The target is the Mu-like prophage protein gp16 from Campylobacter.

Target sequence: MTKTDIEALKKDYIKLIQTLKTSKFPDDDSRYMYMQANFGKTSLKDMNIDELRTMLDFLGGRLWHRKKKNPNEKATKKQIIMMGEIWKEVARNKTGLALRNFVARVCKRSAPLHLEYLNKEEASTVIIALRRWKNAEQQRDI

Starting minibinder sequence: NESGRFSEPVVIFAIRLMQAIDDFENPESARKKFKSAVKFGKKMFANNPKERRRARKLLRIILRIFRFFDPDFDYDEDDF

Backbone model:
Amino acid sequence: MTKTDIEALKKDYIKLIQTLKTSKFPDDDSRYMYMQANFGKTSLKDMNIDELRTMLDFLGGRLWHRKKKNPNEKATKKQIIMMGEIWKEVARNKTGLALRNFVARVCKRSAPLHLEYLNKEEASTVIIALRRWKNAEQQRDI
Amino acid sequence: NESGRFSEPVVIFAIRLMQAIDDFENPESARKKFKSAVKFGKKMFANNPKERRRARKLLRIILRIFRFFDPDFDYDEDDF
Repeated sequence: MTKTDIEALKKDYIKLIQTLKTSKFPDDDSRYMYMQANFGKTSLKDMNIDELRTMLDFLGGRLWHRKKKNPNEKATKKQIIMMGEIWKEVARNKTGLALRNFVARVCKRSAPLHLEYLNKEEASTVIIALRRWKNAEQQRDI
Repeated sequence: NESGRFSEPVVIFAIRLMQAIDDFENPESARKKFKSAVKFGKKMFANNPKERRRARKLLRIILRIFRFFDPDFDYDEDDF
């Protein structure tokens, strides 16, 4: 395979991601936070094919057979802080039990006792759900 | 809101097409999976021409990706 062939493939993956991005991300900031947390990058053009495919699989959710590069990689401290901050903004019941119940519903599994045991993709999913909730509350005030 | 969110069925369709590409080392298996995903999509979007049009856009992109791995795959996208 030539470098030109690889760049053409990459462009097609980017095009596919750009077409599908709103299926999961309620806004661009959610996408940037996901990319930064999971790949350390803020531009699709900087991502390699494996990273682009991982992002595409994330857009598809749990119905995909995913090849995870680091399936047990823990959520970052930044992700954990973000979850807590958005939770305080949107939740009426701010208890740890209520947050864990929300996490369990979103991740469709038992939530760990400590949210630091979520992996990066799970934490991204929770943050996206919380931002959707926050955005919906802001639209109701209009 | 067509520029906003794709429906879950359109996303599922794209996923099933991309899963066929994971079998690229076995071209006959990959081709069968791709065609099966297309049949699934025809049924899913039979009564929804808007969603079918959106699905066709994704099919075209994914077919180019598929042909990167299997250049000899002779699929007529107009069949969808």

All structures and binding effects described here come from computation, and none has been measured in a laboratory.

## Step 1: Q19N

The mutation Q19N shortens a side chain in the binder's first helix that only grazes the target's Leu63, Trp64 and His65. Predicted binding is essentially unchanged, so the starting sequence remains the working design. Asn19 skims the same residues, and one small amide probably serves as well as another here.

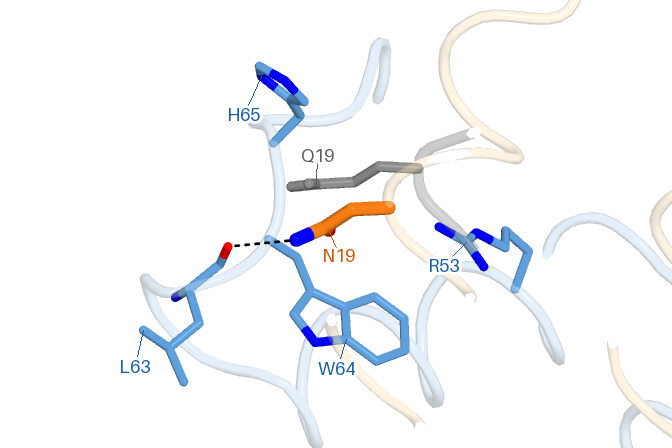
Q19N beside target Leu63, Trp64 and His65, with the old side chain gray, the new one orange and target residues blue. Only one of the repeated predictions is pictured each time, with dashes for its possible hydrogen bonds; the discussion ignores those that don't recur across predictions.

## Step 2: I15F

Binder Ile15, also in helix 1, rests against target Gly60 and Trp64. I15F is predicted to boost binding and enters the working design. Phe15 keeps those partners and also reaches target Leu20, Leu56 and Leu59. Glycine has no side chain, so it likely leaves room for a broad ring to cover the surrounding leucines.

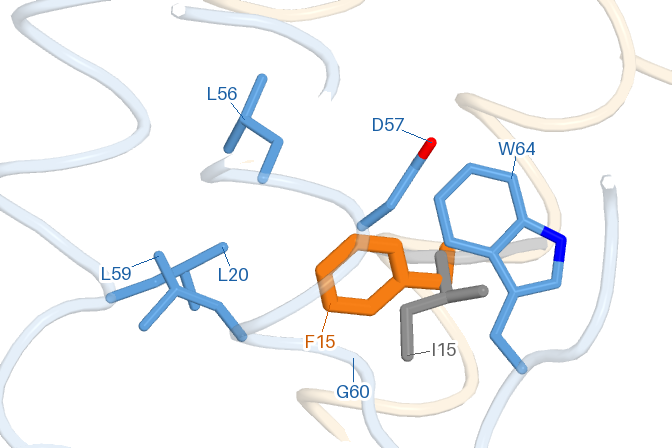
I15F among target Leu20, Leu56, Leu59, Gly60 and Trp64.

## Step 3: N1S

N1S alters the binder's first residue, which has no lasting contact with the target. The mutation leaves predicted binding about level and is not kept. Ser1 likewise stays clear of the interface.

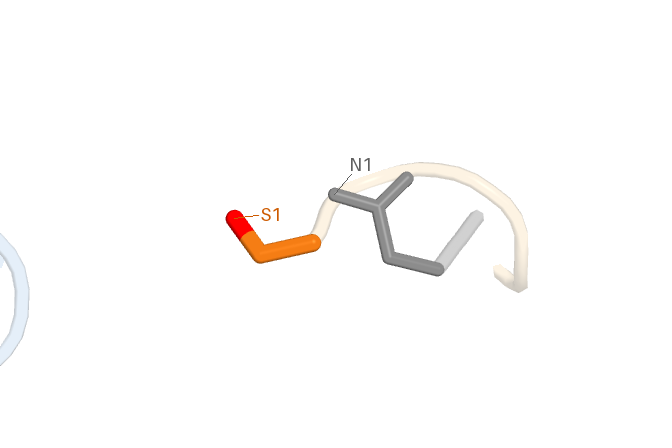
N1S, with no target residue near enough to draw.

## Step 4: R5Q and I61V

In the binder's opening loop, Arg5 makes a backbone hydrogen bond to target Thr22. In helix 3, Ile61 lies against target Asp12, Lys15 and Leu16. Together, R5Q and I61V are predicted to diminish binding, and both are dropped.

Gln5 has no stable contact, and binder Ile12 loses target Leu63. Val61 keeps the same neighbors with less hydrocarbon to offer them. A looser loop or a thinner hydrophobic contact could be responsible.

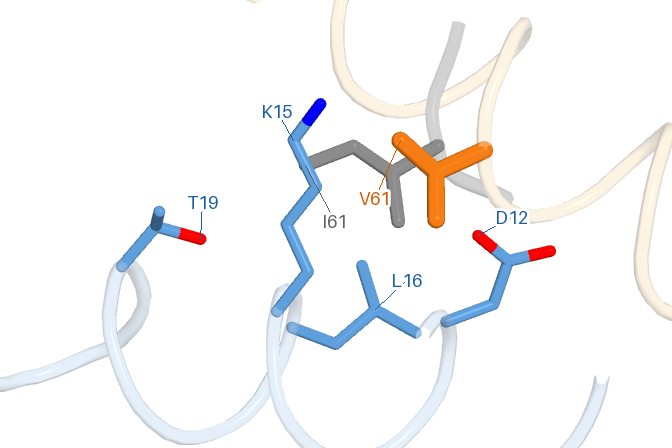
I61V against target Asp12, Lys15, Leu16 and Thr19.

## Step 5: Q19E and R64I

Binder Gln19 now leans on target Trp64. Binder Arg64, in helix 3, lies along target Asp12 and forms a salt bridge with it, despite the like charge of target Lys15 nearby. The pair Q19E and R64I is predicted to diminish binding, so the working design stands.

Glu19 retains its contact, but Ile64 only brushes target Asp12, and binder Ile61 loses that residue too. The missing salt bridge is a plausible cause, although the mutations are not tested separately.

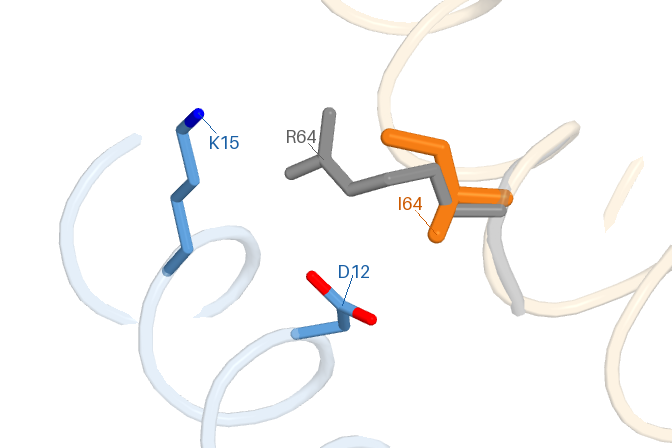
R64I near target Asp12 and Lys15.

## Step 6: E8R

E8R reverses the charge of a binder residue in helix 1 that touches target Leu63. Little changes in predicted binding, and Glu8 stays. Arg8 finds no regular partner, and a salt bridge from binder Asp22 to target Arg66 disappears. Neither lost contact seems essential.

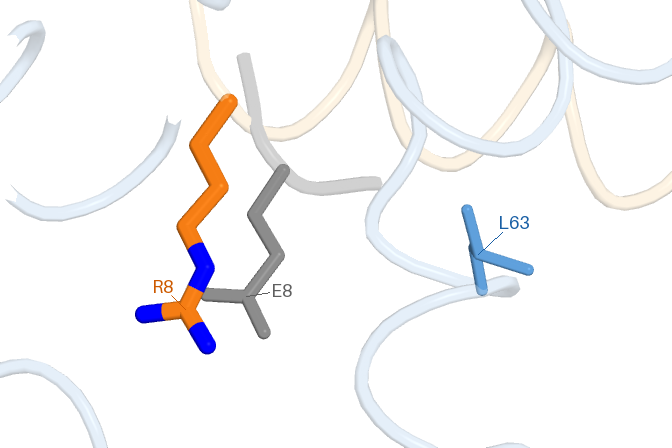
E8R near target Leu63.

## Step 7: G4S and R5M

Binder Gly4 and Arg5 both make backbone hydrogen bonds to target Thr22. With G4S and R5M, predicted binding holds roughly steady, and neither is adopted. Ser4 and Met5 merely graze that threonine. The hydrogen bonds therefore look dispensable, which weakens the case for blaming the loop in step 4.

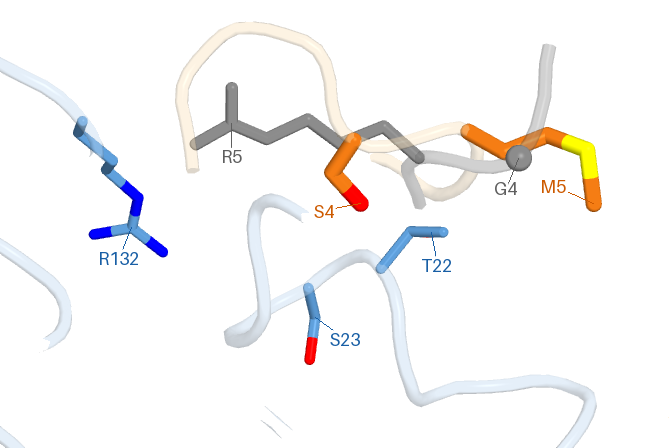
G4S and R5M near target Thr22, Ser23 and Arg132.

## Step 8: F68Y

F68Y adds a hydroxyl to a ring in binder helix 3 that covers target Met1, Asp5 and Leu9. No real shift in binding is predicted, so Phe68 remains. Tyr68 contacts target Met1, Ala8, Leu9 and Asp12 and hydrogen-bonds to the last, while binder Ile61 loses touch with that aspartate. The new bond may simply replace ones that both partners would make with water.

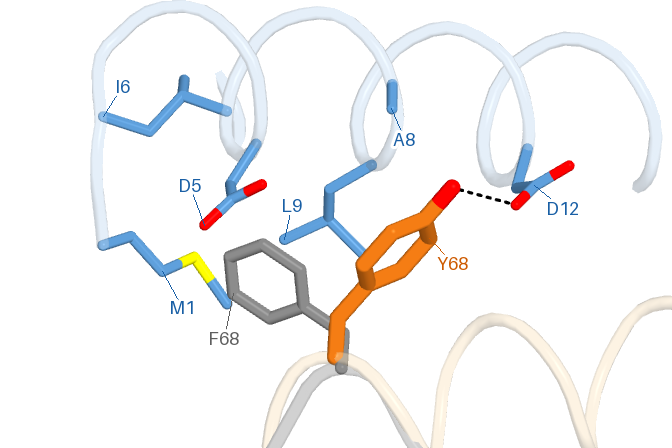
F68Y beside target Met1, Asp5, Ala8, Leu9 and Asp12.

## Step 9: I61E

I61E places a carboxylate where the binder's isoleucine meets target Asp12, Lys15 and Leu16. It is predicted to diminish binding and is discarded.

Glu61 touches target Lys15 and Thr19, hydrogen-bonding to the threonine, but gives up Asp12 and Leu16. Binder Arg64 also lies less closely against target Asp12, and binder Ile65 loses target Leu9. A negative charge probably fits poorly between an aspartate and a leucine, and the hydrogen bond does not appear to repay the lost hydrophobic contact.

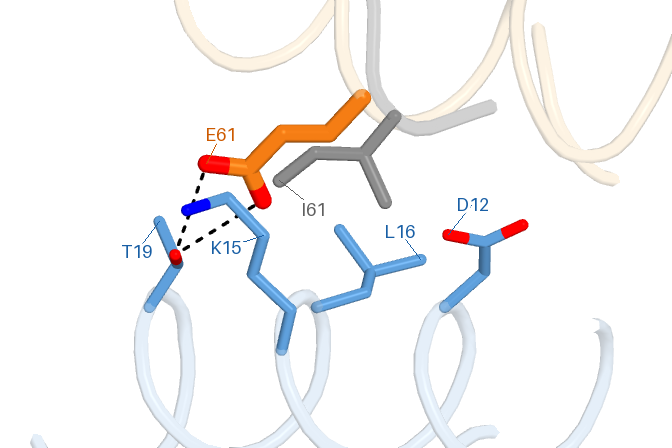
I61E with target Asp12, Lys15, Leu16 and Thr19.

## Step 10: Q19D

Q19D swaps the binder glutamine lying against target Trp64 for a short acid. Predicted binding stays much the same, and the working design keeps Gln19. Asp19 forms a salt bridge with target Arg62, but binder Phe15 and Met18 lose target Trp64, and binder Ile12 loses target Leu63. Gain and losses may cancel. Tolerance of an acid here also points toward R64I as the costlier mutation in step 5.

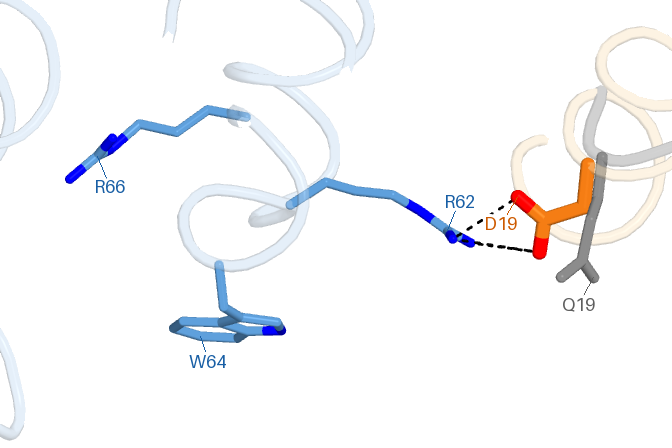
Q19D near target Arg62, Trp64 and Arg66.

## Step 11: F6P

Phe6, in the binder's opening loop, sits against target Thr19. The calculations predict that F6P boosts binding, and it joins I15F in the working design. Pro6 meets target Leu20 and Thr22, and binder Arg5 settles against Thr22 as well. Proline restricts the backbone and is much smaller than phenylalanine, so either stiffness or reduced bulk could help the loop fit.

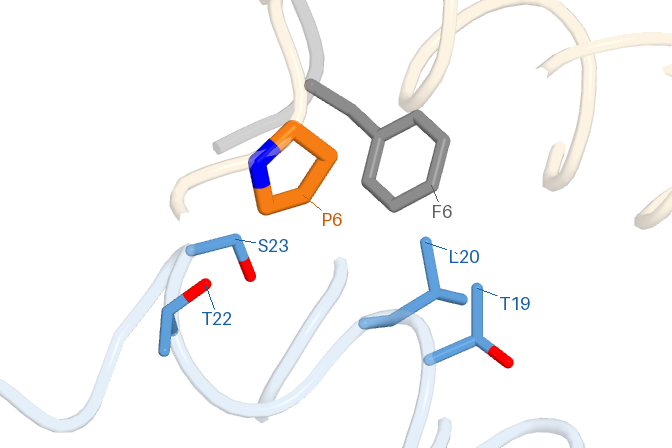
F6P beside target Thr19, Leu20, Thr22 and Ser23.

## Step 12: K57Y and F69Y

K57Y and F69Y both fall in binder helix 3, where Lys57 has no persistent target contact and Phe69 lightly touches target Leu9 and Tyr13. The combination is predicted to boost binding, and both are carried forward.

Tyr57 only brushes target Lys15 and Thr19, while Tyr69 remains as marginal as its predecessor. Binder Pro6 and Leu58 even lose target Leu20, and binder Phe15 loses target Leu56. The contacts do not explain the gain, and neither tyrosine can be credited alone.

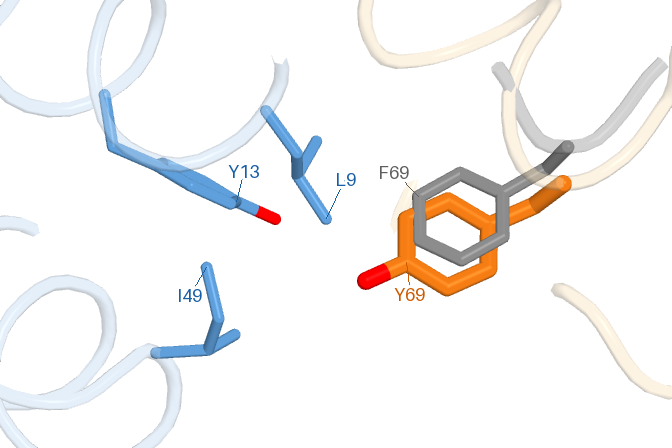
F69Y near target Leu9, Tyr13 and Ile49.

## Step 13: D22E and I62V

Binder Asp22, in helix 1, forms a salt bridge with target Arg53, and binder Ile62 touches target Leu16. D22E and I62V have little net effect on predicted binding and are set aside. Glu22 trades the bridge for contact with target Trp64 and Arg66, Val62 still reaches Leu16, and binder Met18 gains target Tyr13. This salt bridge thus seems replaceable.

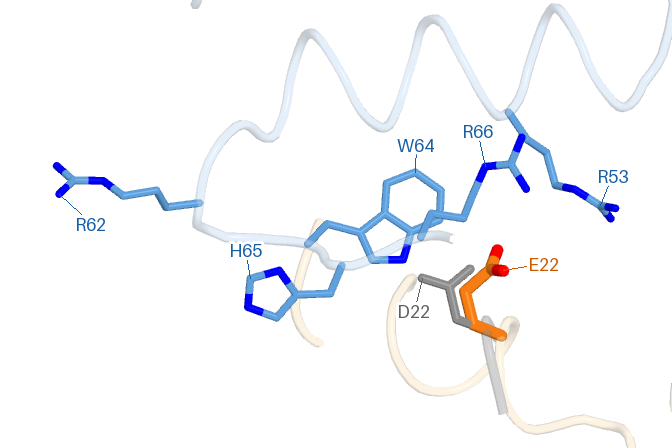
D22E near target Arg53, Trp64 and Arg66.

## Step 14: R5K and Y69E

Binder Arg5 rests on target Thr22, close to the like charge of target Arg132, while binder Tyr69 skims target Leu9 and Tyr13. Under R5K and Y69E, binding is predicted to remain comparable, and the working design is unchanged. Lys5 keeps the threonine contact without the close approach to Arg132, and Glu69 has no firm contact. A ring at binder position 69 may be unnecessary, unless the lysine masks its loss.

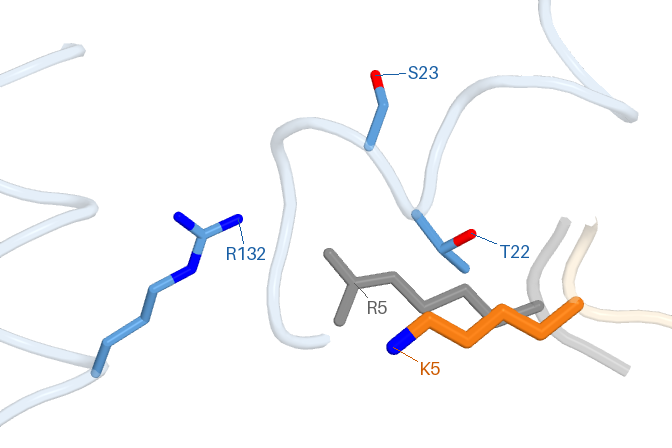
R5K near target Thr22, Ser23 and Arg132.

## Step 15: N1S

N1S returns on the updated working design, whose Asn1 still has no lasting target contact. Again predicted binding hardly moves, and the mutation is not retained. Ser1 gains no partner, as suits a free chain end.

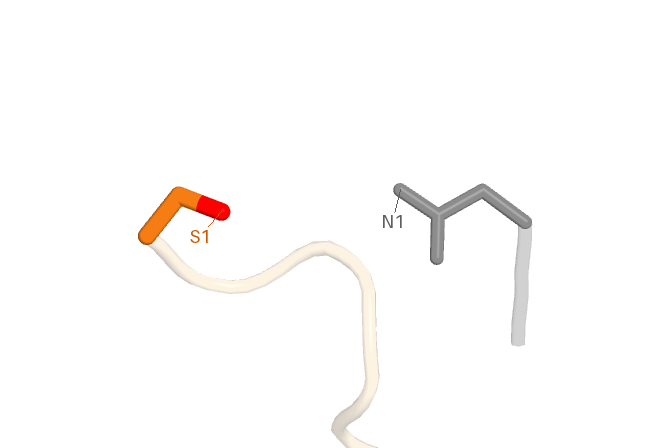
N1S with the old binder laid onto the new pose and no target residue close enough to draw.

## Step 16: P6T and F15Y

Binder Pro6 now only grazes target Thr19 and Thr22, and binder Phe15 lies against target Leu20, Leu59 and Gly60. P6T with F15Y is predicted to be about neutral, so neither is kept.

Thr6 hydrogen-bonds to the backbone of target Thr19. Tyr15 contacts target Leu20, Leu56, Gly60 and Trp64, and hydrogen-bonds to the backbone of Leu56 and Gly60. Binder Glu8 and Val11 gain target Leu63, and binder Met18 shifts from target Leu16 to Leu56, while binder Arg5 and Val11 lose target Thr22 and Ser23, respectively. The interface seems to rearrange without net benefit.

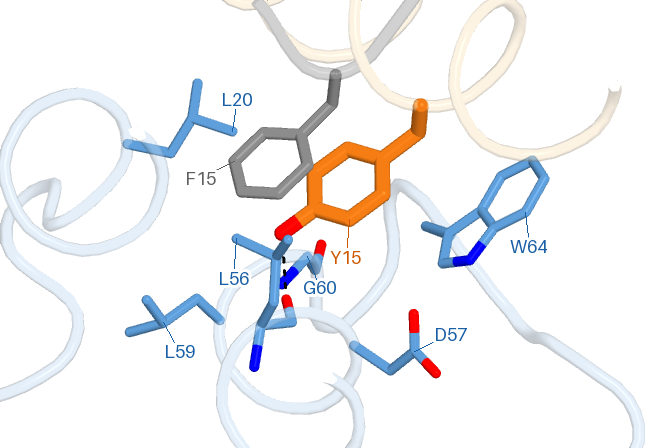
F15Y among target Leu20, Leu56, Leu59, Gly60 and Trp64.

## Step 17: E8P

E8P puts proline early in binder helix 1, where Glu8 no longer has a regular target contact. Predicted binding is little affected, and Glu8 is retained. Pro8 also stays off the target, though binder Ile61 loses target Lys15. Proline is often tolerated at the start of a helix, which may account for the result.

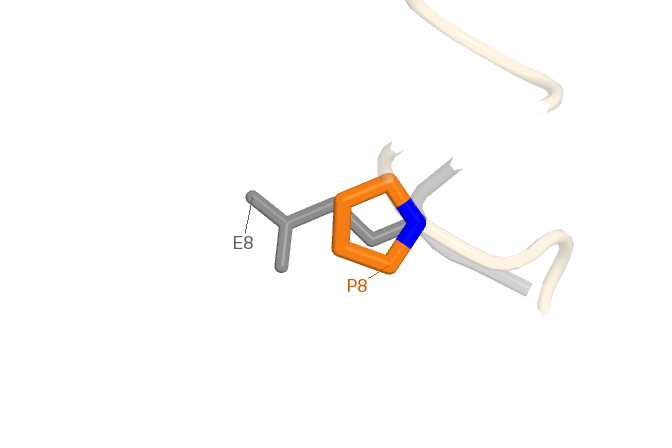
E8P, with no target residue within drawing range.

## What the target wants

The best design is the one reached in step 12, carrying F6P, I15F, K57Y and F69Y. Its modelled interface is confident, and it is predicted to bind far better than the starting design.

Final sequence: NESGRPSEPVVIFAFRLMQAIDDFENPESARKKFKSAVKFGKKMFANNPKERRRARYLLRIILRIFRFYDPDFDYDEDDF

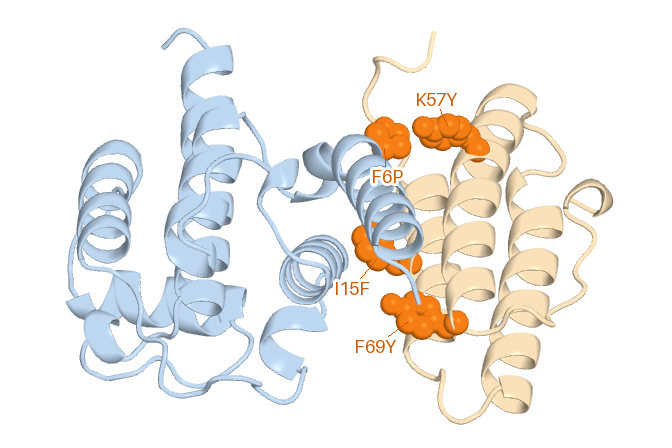
The final complex, with the target pale blue, the binder pale orange and side chains that differ from the start as orange spheres.

The predictions favor hydrophobic coverage by two binder helices. In helix 1, position 15 suits an aromatic ring over target Leu20, Leu59 and Gly60, supported by binder Ala14 on Leu20 and binder Met18 on Leu16. In helix 3, binder Leu58, Ile61, Ile62, Ile65 and Phe68 follow the target from Thr19 through Leu16, Tyr13 and Leu9 to Met1. Several of these binder residues are never varied, so their importance is inferred from the structure alone.

Around this core, the predictions favor proline over phenylalanine at binder position 6, and the tyrosine pair at 57 and 69 for reasons that remain unclear. They also support keeping binder Arg64 opposite target Asp12. Binder positions 1, 8 and 19 tolerate varied side chains.

The mutations to avoid are an acid at binder position 61 and, less certainly, a smaller side chain there or the loss of the positive charge at 64. New hydrogen bonds and salt bridges that come at the expense of other contacts bring no predicted gain.